# Designing a minibinder against the kinase RsbW

An exposed strand edge needs partners for its backbone hydrogen bonds, while a patch of nonpolar side chains needs a cover of matching shape. This site on RsbW, a serine/threonine-protein kinase from Bacillaceae, poses both problems side by side. The starting 65-residue minibinder meets the edge with its fourth strand and lays its helix against the neighbouring target helix.

Target sequence: MYEMKIQCEATDEAIDFCDLLAEQIARFFSVHDRDMFVLSVHEAVINSVAAIRQSGEETEKNTFVLSLRITEEDVTVTVTDEGSGIPIKQIERMREKSLEDMLLAESGRGLLLIKETMDDIWFERRENGKCAIAMKMRRGRNG

Starting binder: NEIKFKFKDPNGVEMEITIIKVSDNKYRFEIEFSFGVLSVEALKVEGKEGAEFLISVLKKYVEKQ

Predicted structure:
């Protein structure tokens, strides 16, 4: 079992590195669907960077953490930031309207994409009263 | 409790890996980049695979520079 973490400034270079890291994890640990894994991690990172940039002013709130846990069975990914949290009511609204929102509007597209591409997606309440997005993809049968 | 290794990529840029003994059976590898710090934590018996993974990440990073 491996635990990996990168704490990043919300910069374009950090986004590019997180994409590279997700690509290497997907390949080295043989996730079930490499392209969907990388896409989902990318969308979660972009969502966090956007939240940080919108919140705007606090130095400690200008970073995000990409965390990964790799077992024999799956890879779990969590993206956290100190700038904002996603309200549970907004998540419930997106789940009920996920297909309609994708067909008719662009609000919440990144989160809806992850729901369609990962094996599971959920929100974990953190001690600071904010939610972190977590997602999971199974590894291939041969490993 | 801490060992540092330095190496050069093909372009001559010096990079550094820090290896930290967390416990008798667990190690953490840290690499500092300009944008953040990557940390990988693994059991001692998995240490070779963890190092190989980190090397593969670093090779790809250098290739994209």
């Amino acid at each position: 079992m491996y635990e990996m973490k990168i704490q990043c400034e919300a910069t374009d270079e950090a986004i590019d590195f997180c994409d590279l890291l997700a690509e290497q994890i997907a390949r080295f640990f043989s996730v079930h669907d490499r392209d969907m894994f990388v896409l989902s991690v990318h969308e979660a990172v972009i969502n966090s960077v956007a939240a940080i940039r919108q919140s705007g002013e606090e130095t400690e709130k200008n970073t995000f953490v990409l965390s990964l846990r790799i077992t024999e069975e799956d890879v779990t990914v969590t993206v956290t930031d100190e700038g904002s949290g996603i309200p549970i009511k907004q998540i419930e609204r997106m789940r009920e309207k996920s297909l309609e929102d994708m067909l008719l509007a662009e609000s919440g597209r990144g989160l809806l994409l992850i729901k369609e591409t990962m094996d599971d997606i959920w929100f974990e309440r953190r001690e600071n009263g904010k939610c972190a997005i977590a997602m999971k993809m199974r590894r291939g049968r041969n490993g | 409790n801490e060992i540092k290794f330095k190496f050069k990529d093909p372009n001559g840029v010096e990079m550094e890996i820090t290896i930290i003994k967390v416990s008798d059976n667990k190690y953490r590898f840290e690499i500092e980049f300009s944008f953040g710090v990557l940390s990988v934590e693994a059991l001692k018996v998995e240490g070779k695979e963890g190092a190989e993974f980190l090397i593969s990440v670093l090779k790809k990073y250098v290739e994209k520079q």

The target's strand runs from Y2 to E9, and its helix presents F17, L20, L21, Q24, I25, F28 and F29. All structures and outcomes here are computed from models of the interface, not measured. Each trial mutates the binder and is compared with the baseline, the best design so far.

Trial 1. G36N+E52R changes a strand glycine that grazes target Q7 and C8, and a helix glutamate resting on target F28. The variant is predicted to bind far more weakly, and the baseline stays. No reliable bound arrangement emerges, so contacts cannot explain the loss or assign it to either mutation.

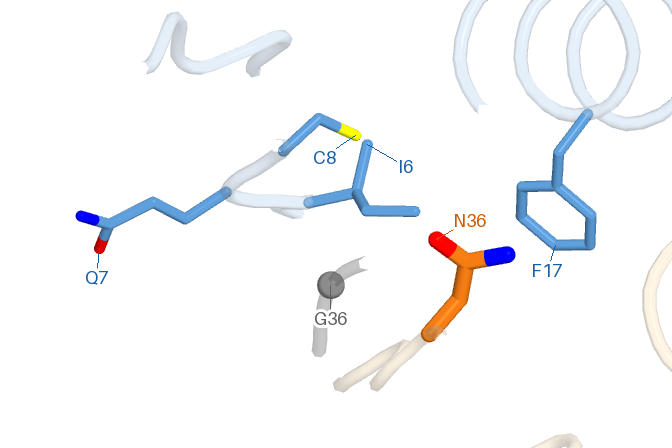
G36N overlaid on the baseline's pose near target I6, Q7, C8 and F17, with the old side chain gray, the new one orange and target residues blue. Throughout, dashed lines are the polar contacts of just the one model drawn; only those that persist from model to model count as bonds in the text.

Trial 2. A42V+L43P alters the end of the fourth strand, where A42 lies against target Y2 and L43 brushes target M1. Predicted binding is tighter, and both mutations enter the baseline. The new residues keep the same partners, although hydrogen bonds from binder E46 to target M1 and binder E49 to target Y2 disappear. Valine may cover the ring better, or proline may stiffen the strand's end.

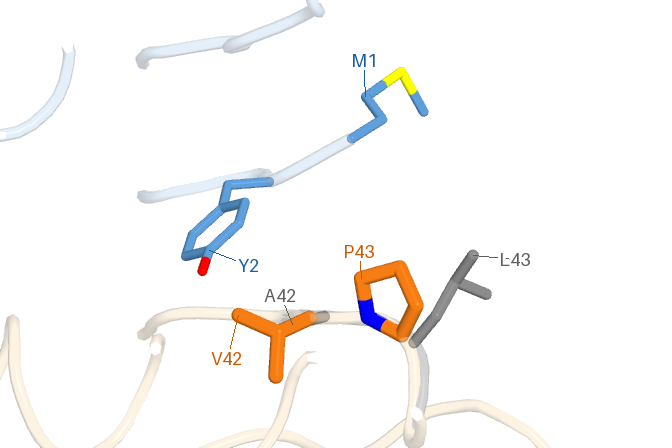
A42V+L43P beside target M1 and Y2.

Trial 3. V37L+S39V replaces residues whose backbones pair with target Q7 and K5, respectively. The design is predicted to bind about as tightly as the baseline and is not kept. Both pairings persist, probably because main-chain hydrogen bonds can accommodate different side chains.

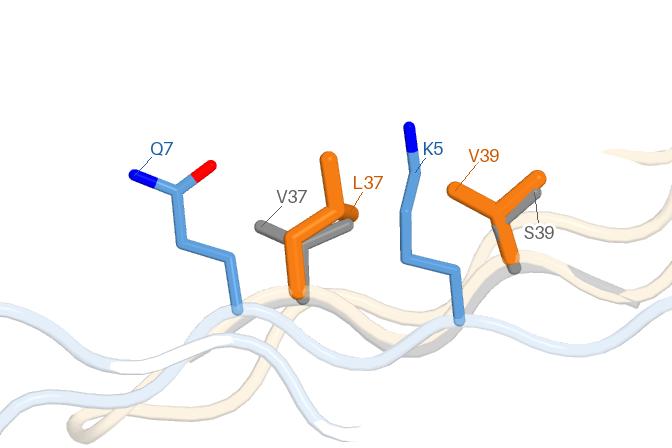
V37L+S39V opposite target K5 and Q7.

Trial 4. In V45T+G50A+S56I, the original loop valine has no consistent target contact, while in the helix G50 skims target Y2 and S56 skims target Q24 and R27. This combination is predicted to bind more tightly and becomes the baseline. A50 now sits against target Y2 and hydrogen-bonds to it through its backbone, I56 meets target F28, and T45 still has no steady partner. Binder E49 also regains its hydrogen bond to Y2 and contacts both rings. Better coverage of these aromatics is a plausible reason, though no mutation is tested alone.

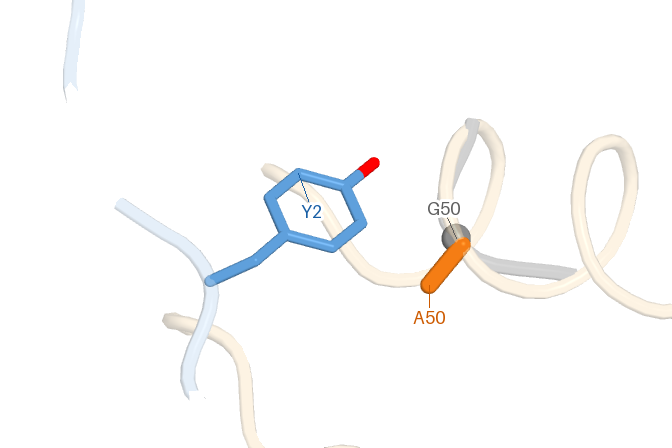
G50A next to target Y2.

Trial 5. S39V+K64Q changes the backbone partner of target K5 and a late helix lysine lying against target L20. Predicted binding hardly moves, so the baseline stands. V39 preserves the pairing, Q64 only grazes L20, and binder F35 gains contact with target I6. The lysine's contact seems either minor or compensated.

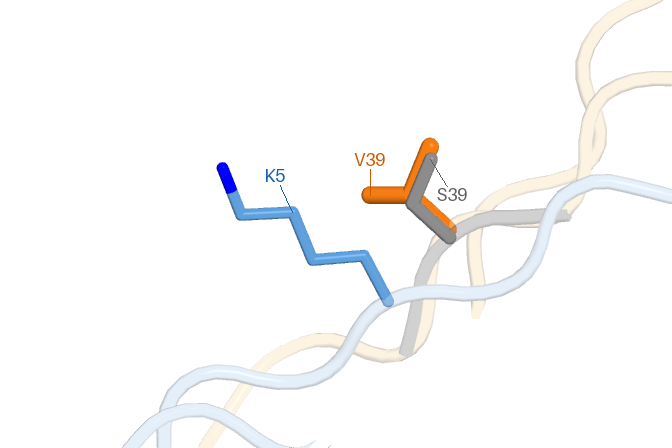
S39V across from target K5.

Trial 6. V37L+V42R alters the strand where it pairs with target Q7 and where it covers target Y2. The variant is predicted to bind much more weakly and is dropped. Both contacts survive, and R42 even adds a hydrogen bond to the backbone of target M1. Since V37L is tolerated in trial 3, suspicion falls on placing a long, charged side chain in valine's compact space.

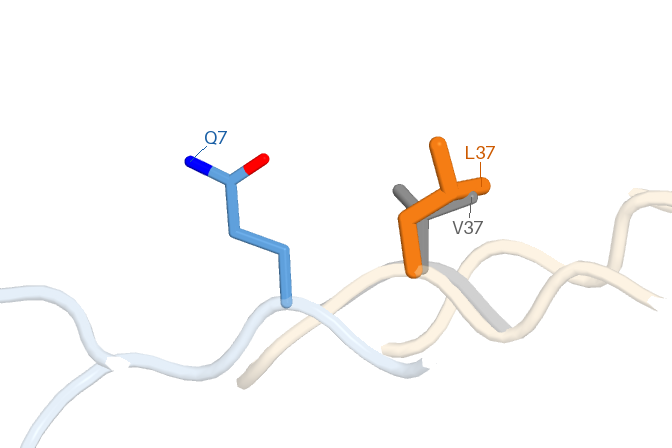
V37L beside target Q7.

Trial 7. F33L+E46S+A50K changes a third-strand ring touching target F17, a loop glutamate brushing target Y2, and the alanine nestled against Y2. Far weaker binding is predicted, and none is retained. L33 and S46 keep similar contacts, and binder F35 gains target C8. K50 reaches target Y2 and F29 but loses the backbone hydrogen bond, while binder E49 lets go of Y2. Lysine may crowd this corner, or leucine may cover F17 less well.

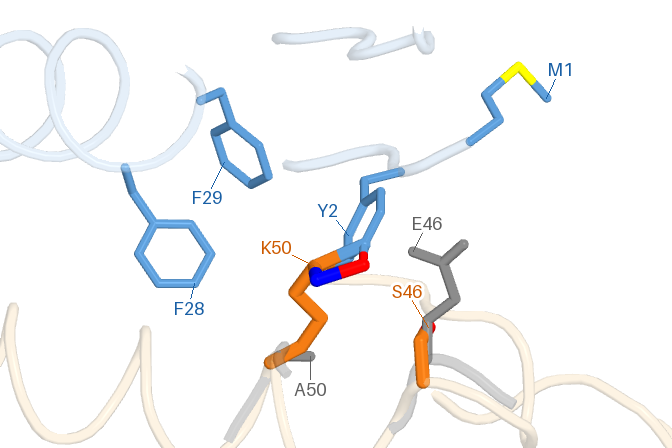
A50K+E46S among target M1, Y2, F28 and F29.

Trial 8. V37L+E46L+E49K involves the backbone partner of target Q7, the loop residue grazing target Y2, and a helix glutamate that hydrogen-bonds to Y2 and touches target F28. Modelled binding is essentially unchanged, as is the baseline. L37 stays paired and L46 settles against target M1 and Y2, but K49 only skims the rings, and binder positions 49 and 50 lose their hydrogen bonds to Y2. Either those bonds contribute little or the leucine makes up for them.

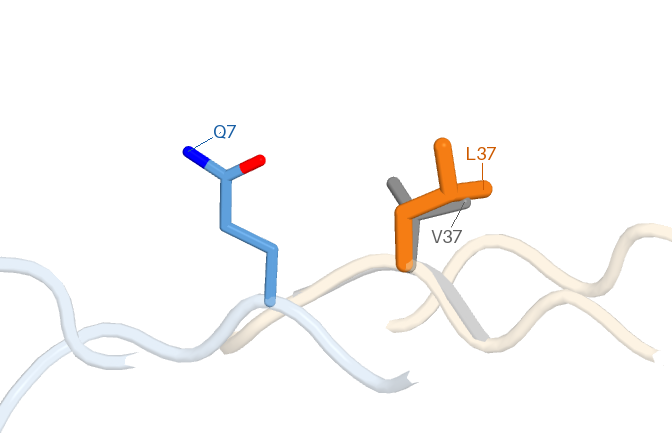
V37L opposite target Q7.

Trial 9. F35M+F53W replaces two phenylalanines: loop residue F35 pairs with the backbone of target E9 and covers target E13, A14 and F17, while helix residue F53 sits among target M4, L21, Q24, I25, F28 and F29. The result is predicted to bind more weakly and is set aside. M35 keeps the packing but loses the pairing, W53 misses L21 and F29, and the hydrogen bonds to target Y2 vanish. A more flexible loop residue or an oversized ring could be responsible.

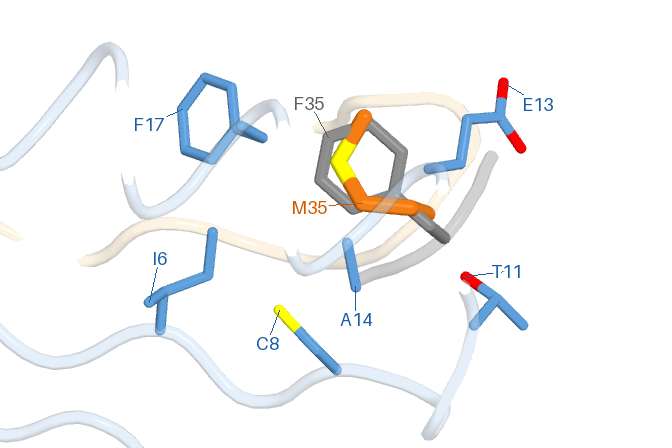
F35M with target I6, C8, T11, E13, A14 and F17.

Trial 10. L38F+E46P+F53Y alters the strand leucine on target I6, the loop near target Y2, and the ring lodged between the target's strand and helix. Predicted binding is far weaker, leaving the baseline in place. The complex cannot be modelled with confidence. A buried hydroxyl, a crowded strand and a constrained loop are all possibilities, with no contacts to distinguish them.

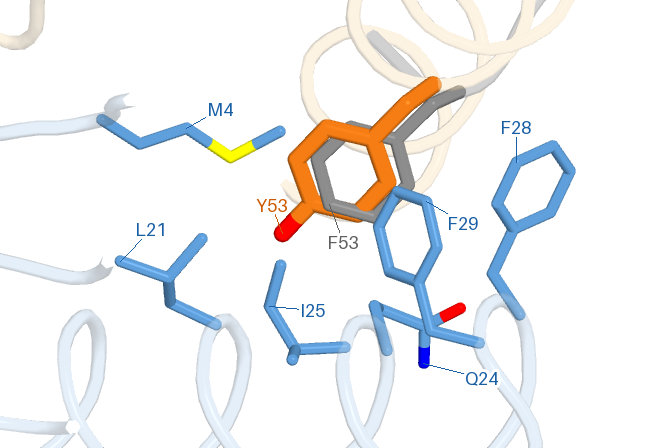
F53Y amid target M4, L21, Q24, I25, F28 and F29.

Trial 11. L38G+E46I+K64R changes residues that respectively cover target I6, brush target Y2 and lean on target L20. This design is predicted to bind much more weakly and is discarded. It has no dependable placement on the target. L38G is a reasonable suspect, because glycine removes nonpolar surface and tends to destabilize strands.

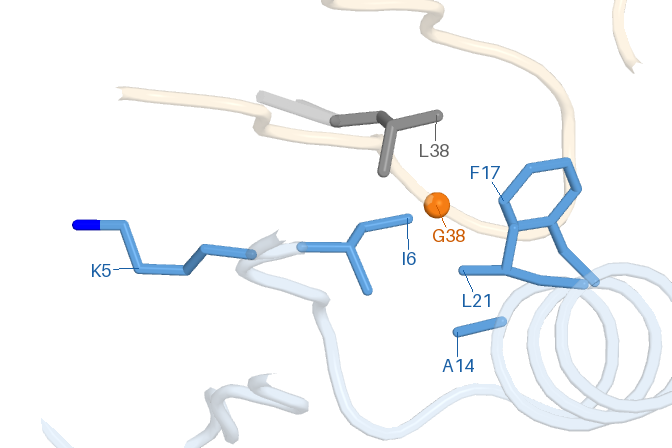
L38G overlaid on the baseline's pose, with target K5, I6, A14, F17 and L21.

Trial 12. E41R+F53L+K64F replaces a strand glutamate paired with the like-charged target E3, the central phenylalanine, and the lysine on target L20. Weaker binding is predicted, so the baseline holds. R41 keeps the pairing without the repulsion, L53 loses target L21 and Q24, and F64 scarcely reaches L20. Binder V57 and I56 pick up L21 and Q24, but perhaps cannot replace what the ring supplies.

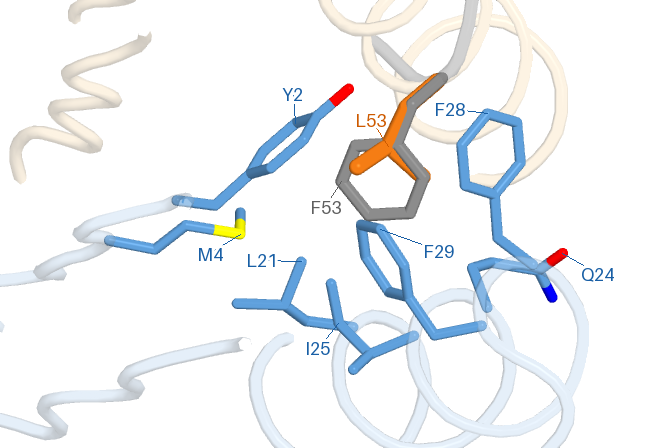
F53L surrounded by target Y2, M4, L21, Q24, I25, F28 and F29.

Trial 13. In V42K+I56F+V57M, the outgoing V42 touches target Y2, I56 touches target F28, and helix residue V57 touches target F17 and Q24. The variant is predicted to bind far more weakly and goes no further. K42 stays on Y2, F56 trades F28 for Q24, and M57 adds target L20 and L21. A long, charged residue at 42 echoes trial 6, although the bulkier helix residues may also fit poorly.

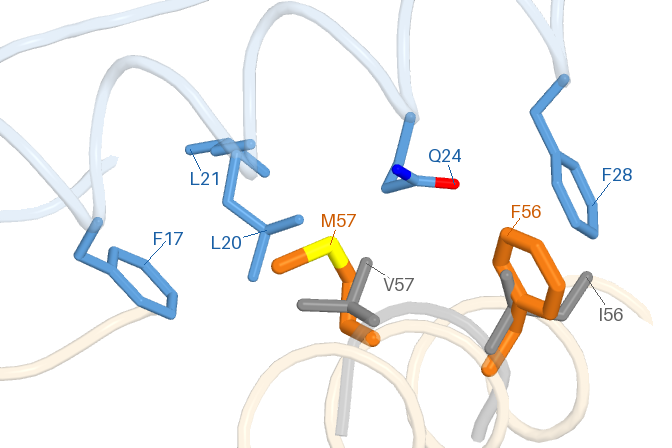
V57M+I56F facing target F17, L20, L21, Q24 and F28.

Trial 14. V40A+K60Y changes a strand valine against target Y2 and M4, and a helix lysine against target L20 and Q24. The pair is predicted to bind more weakly and is not adopted. Y60 keeps the lysine's partners, whereas A40 reaches only M4. Lost coverage of Y2 is the likelier explanation, though tyrosine may contribute.

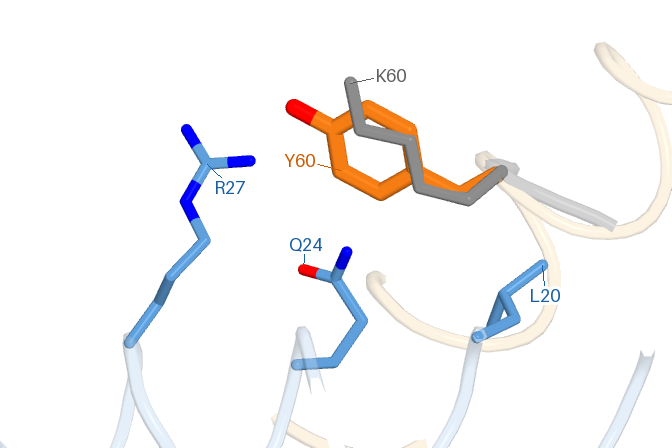
K60Y near target L20, Q24 and R27.

Trial 15. V37L+E46L revisits the backbone partner of target Q7 and the loop glutamate skimming target Y2. Predicted binding is about the same, and the baseline remains. L37 stays paired and L46 rests on Y2. Trial 8 differs only by E49K and fares similarly, suggesting that the hydrogen bonds to Y2 matter little in this setting.

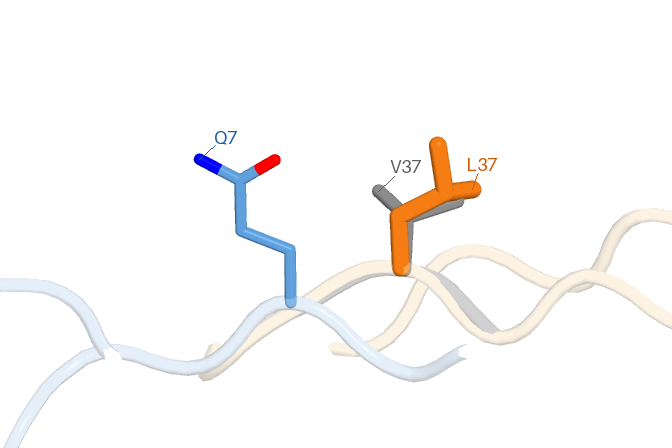
V37L alongside target Q7.

Trial 16. V37A+S39P+V40K alters the residues paired with target Q7 and K5, plus the valine covering target Y2 and M4. Binding is predicted to be far weaker, and the mutations are dropped. No trustworthy complex is available to inspect. Proline lacks the backbone NH used in strand pairing, and lysine brings charge to a nonpolar contact, so either could be disruptive.

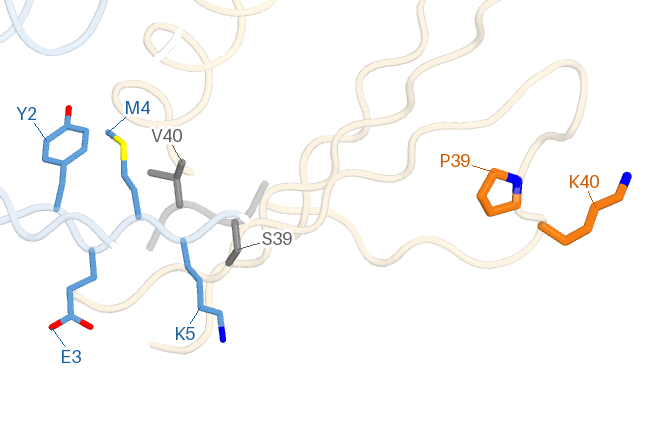
V40K+S39P overlaid on the baseline's pose beside target Y2, E3, M4 and K5.

Trial 17. V40K+I56A replaces the valine on target Y2 and M4 and the isoleucine on target F28. The design is predicted to bind much more weakly and is not kept. K40 retains both partners, but A56 leaves F28 and merely brushes target Q24. Binder A50 loses Y2, while binder K60 loses Q24 and lies near the like-charged target R27. Burying a charge and uncovering F28 may both be costly.

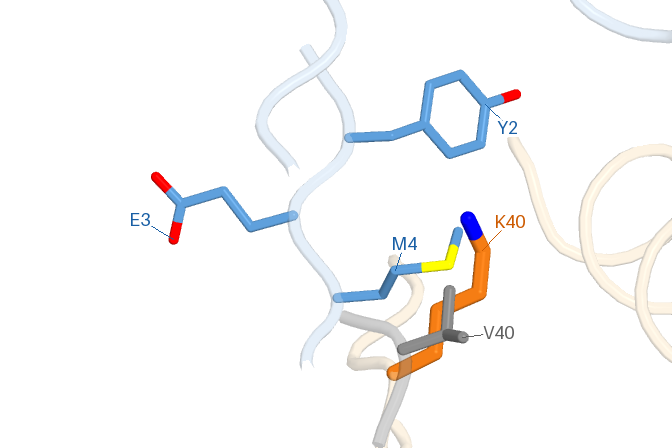
V40K against target Y2, E3 and M4.

Trial 18. F35G+E41R+E46F changes the ring covering target E13, A14 and F17, the backbone partner of target E3, and the loop residue near target Y2. Much weaker binding is predicted, so the baseline is retained. The binder's placement is too uncertain to read contacts. Removing the F35 side chain is a plausible cause, but it is not isolated.

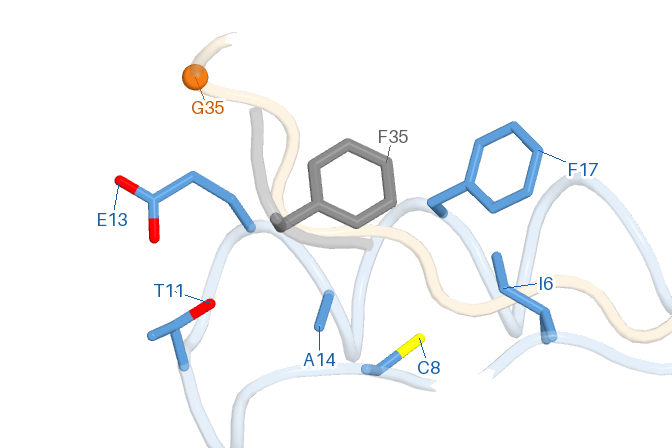
F35G overlaid on the baseline's pose, with target I6, C8, T11, E13, A14 and F17.

Trial 19. S23T+G36A alters a second-strand serine without a steady target partner and the glycine grazing target Q7 and C8. The variant is predicted to bind about as tightly as the baseline and is not carried forward. T23 gains no partner, A36 meets target I6 and C8, and binder V57 gains target L21. A methyl group apparently fits at 36, although the added contacts bring no clear benefit.

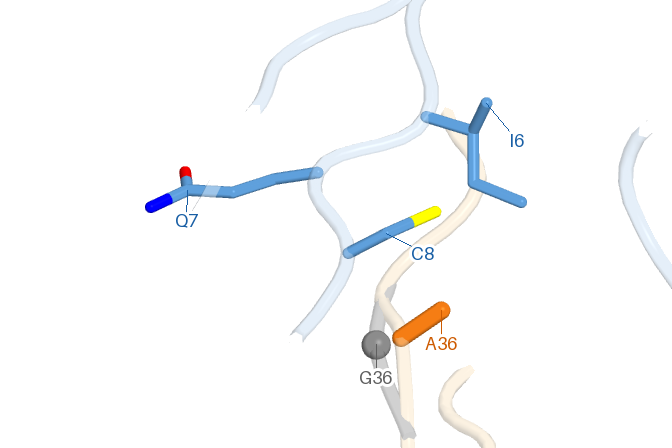
G36A beside target I6, Q7 and C8.

The best design overall comes from trial 4 and carries A42V+L43P+V45T+G50A+S56I. Its interface is modelled with confidence, and it is predicted to bind far more tightly than the starting binder.

Final binder: NEIKFKFKDPNGVEMEITIIKVSDNKYRFEIEFSFGVLSVEVPKTEGKEAAEFLIIVLKKYVEKQ

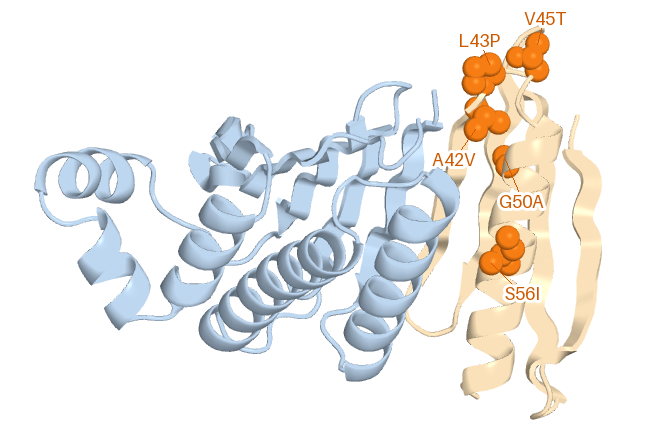
The final complex, with the target pale blue, the binder pale orange and side chains that differ from the start as orange spheres.

The predictions favor a binder that pairs with the target's strand and covers the adjoining nonpolar surface with closely fitted side chains. Binder positions 35, 37, 39 and 41 supply backbone hydrogen bonds to target E9, Q7, K5 and E3. Positions 37 and 39 tolerate leucine and valine, respectively, while the intervening L38 and V40 supply hydrophobic cover for target I6, M4 and Y2.

Phenylalanine is favored at binder 53, between the target's strand and helix, and at 33 and 35, which join binder V57 and Y61 around target F17. The improved designs add compact nonpolar residues: valine at 42 and alanine at 50 against target Y2, and isoleucine at 56 against target F28. Binder positions 46, 49 and 64 appear more permissive.

The predictions argue against long, charged side chains at binder 40, 42 and 50, proline within the paired stretch, glycine at 35 or 38, and resizing the ring at 53. Because the mutations come in groups, these preferences remain inferences, and an extra contact or hydrogen bond does not by itself promise tighter predicted binding.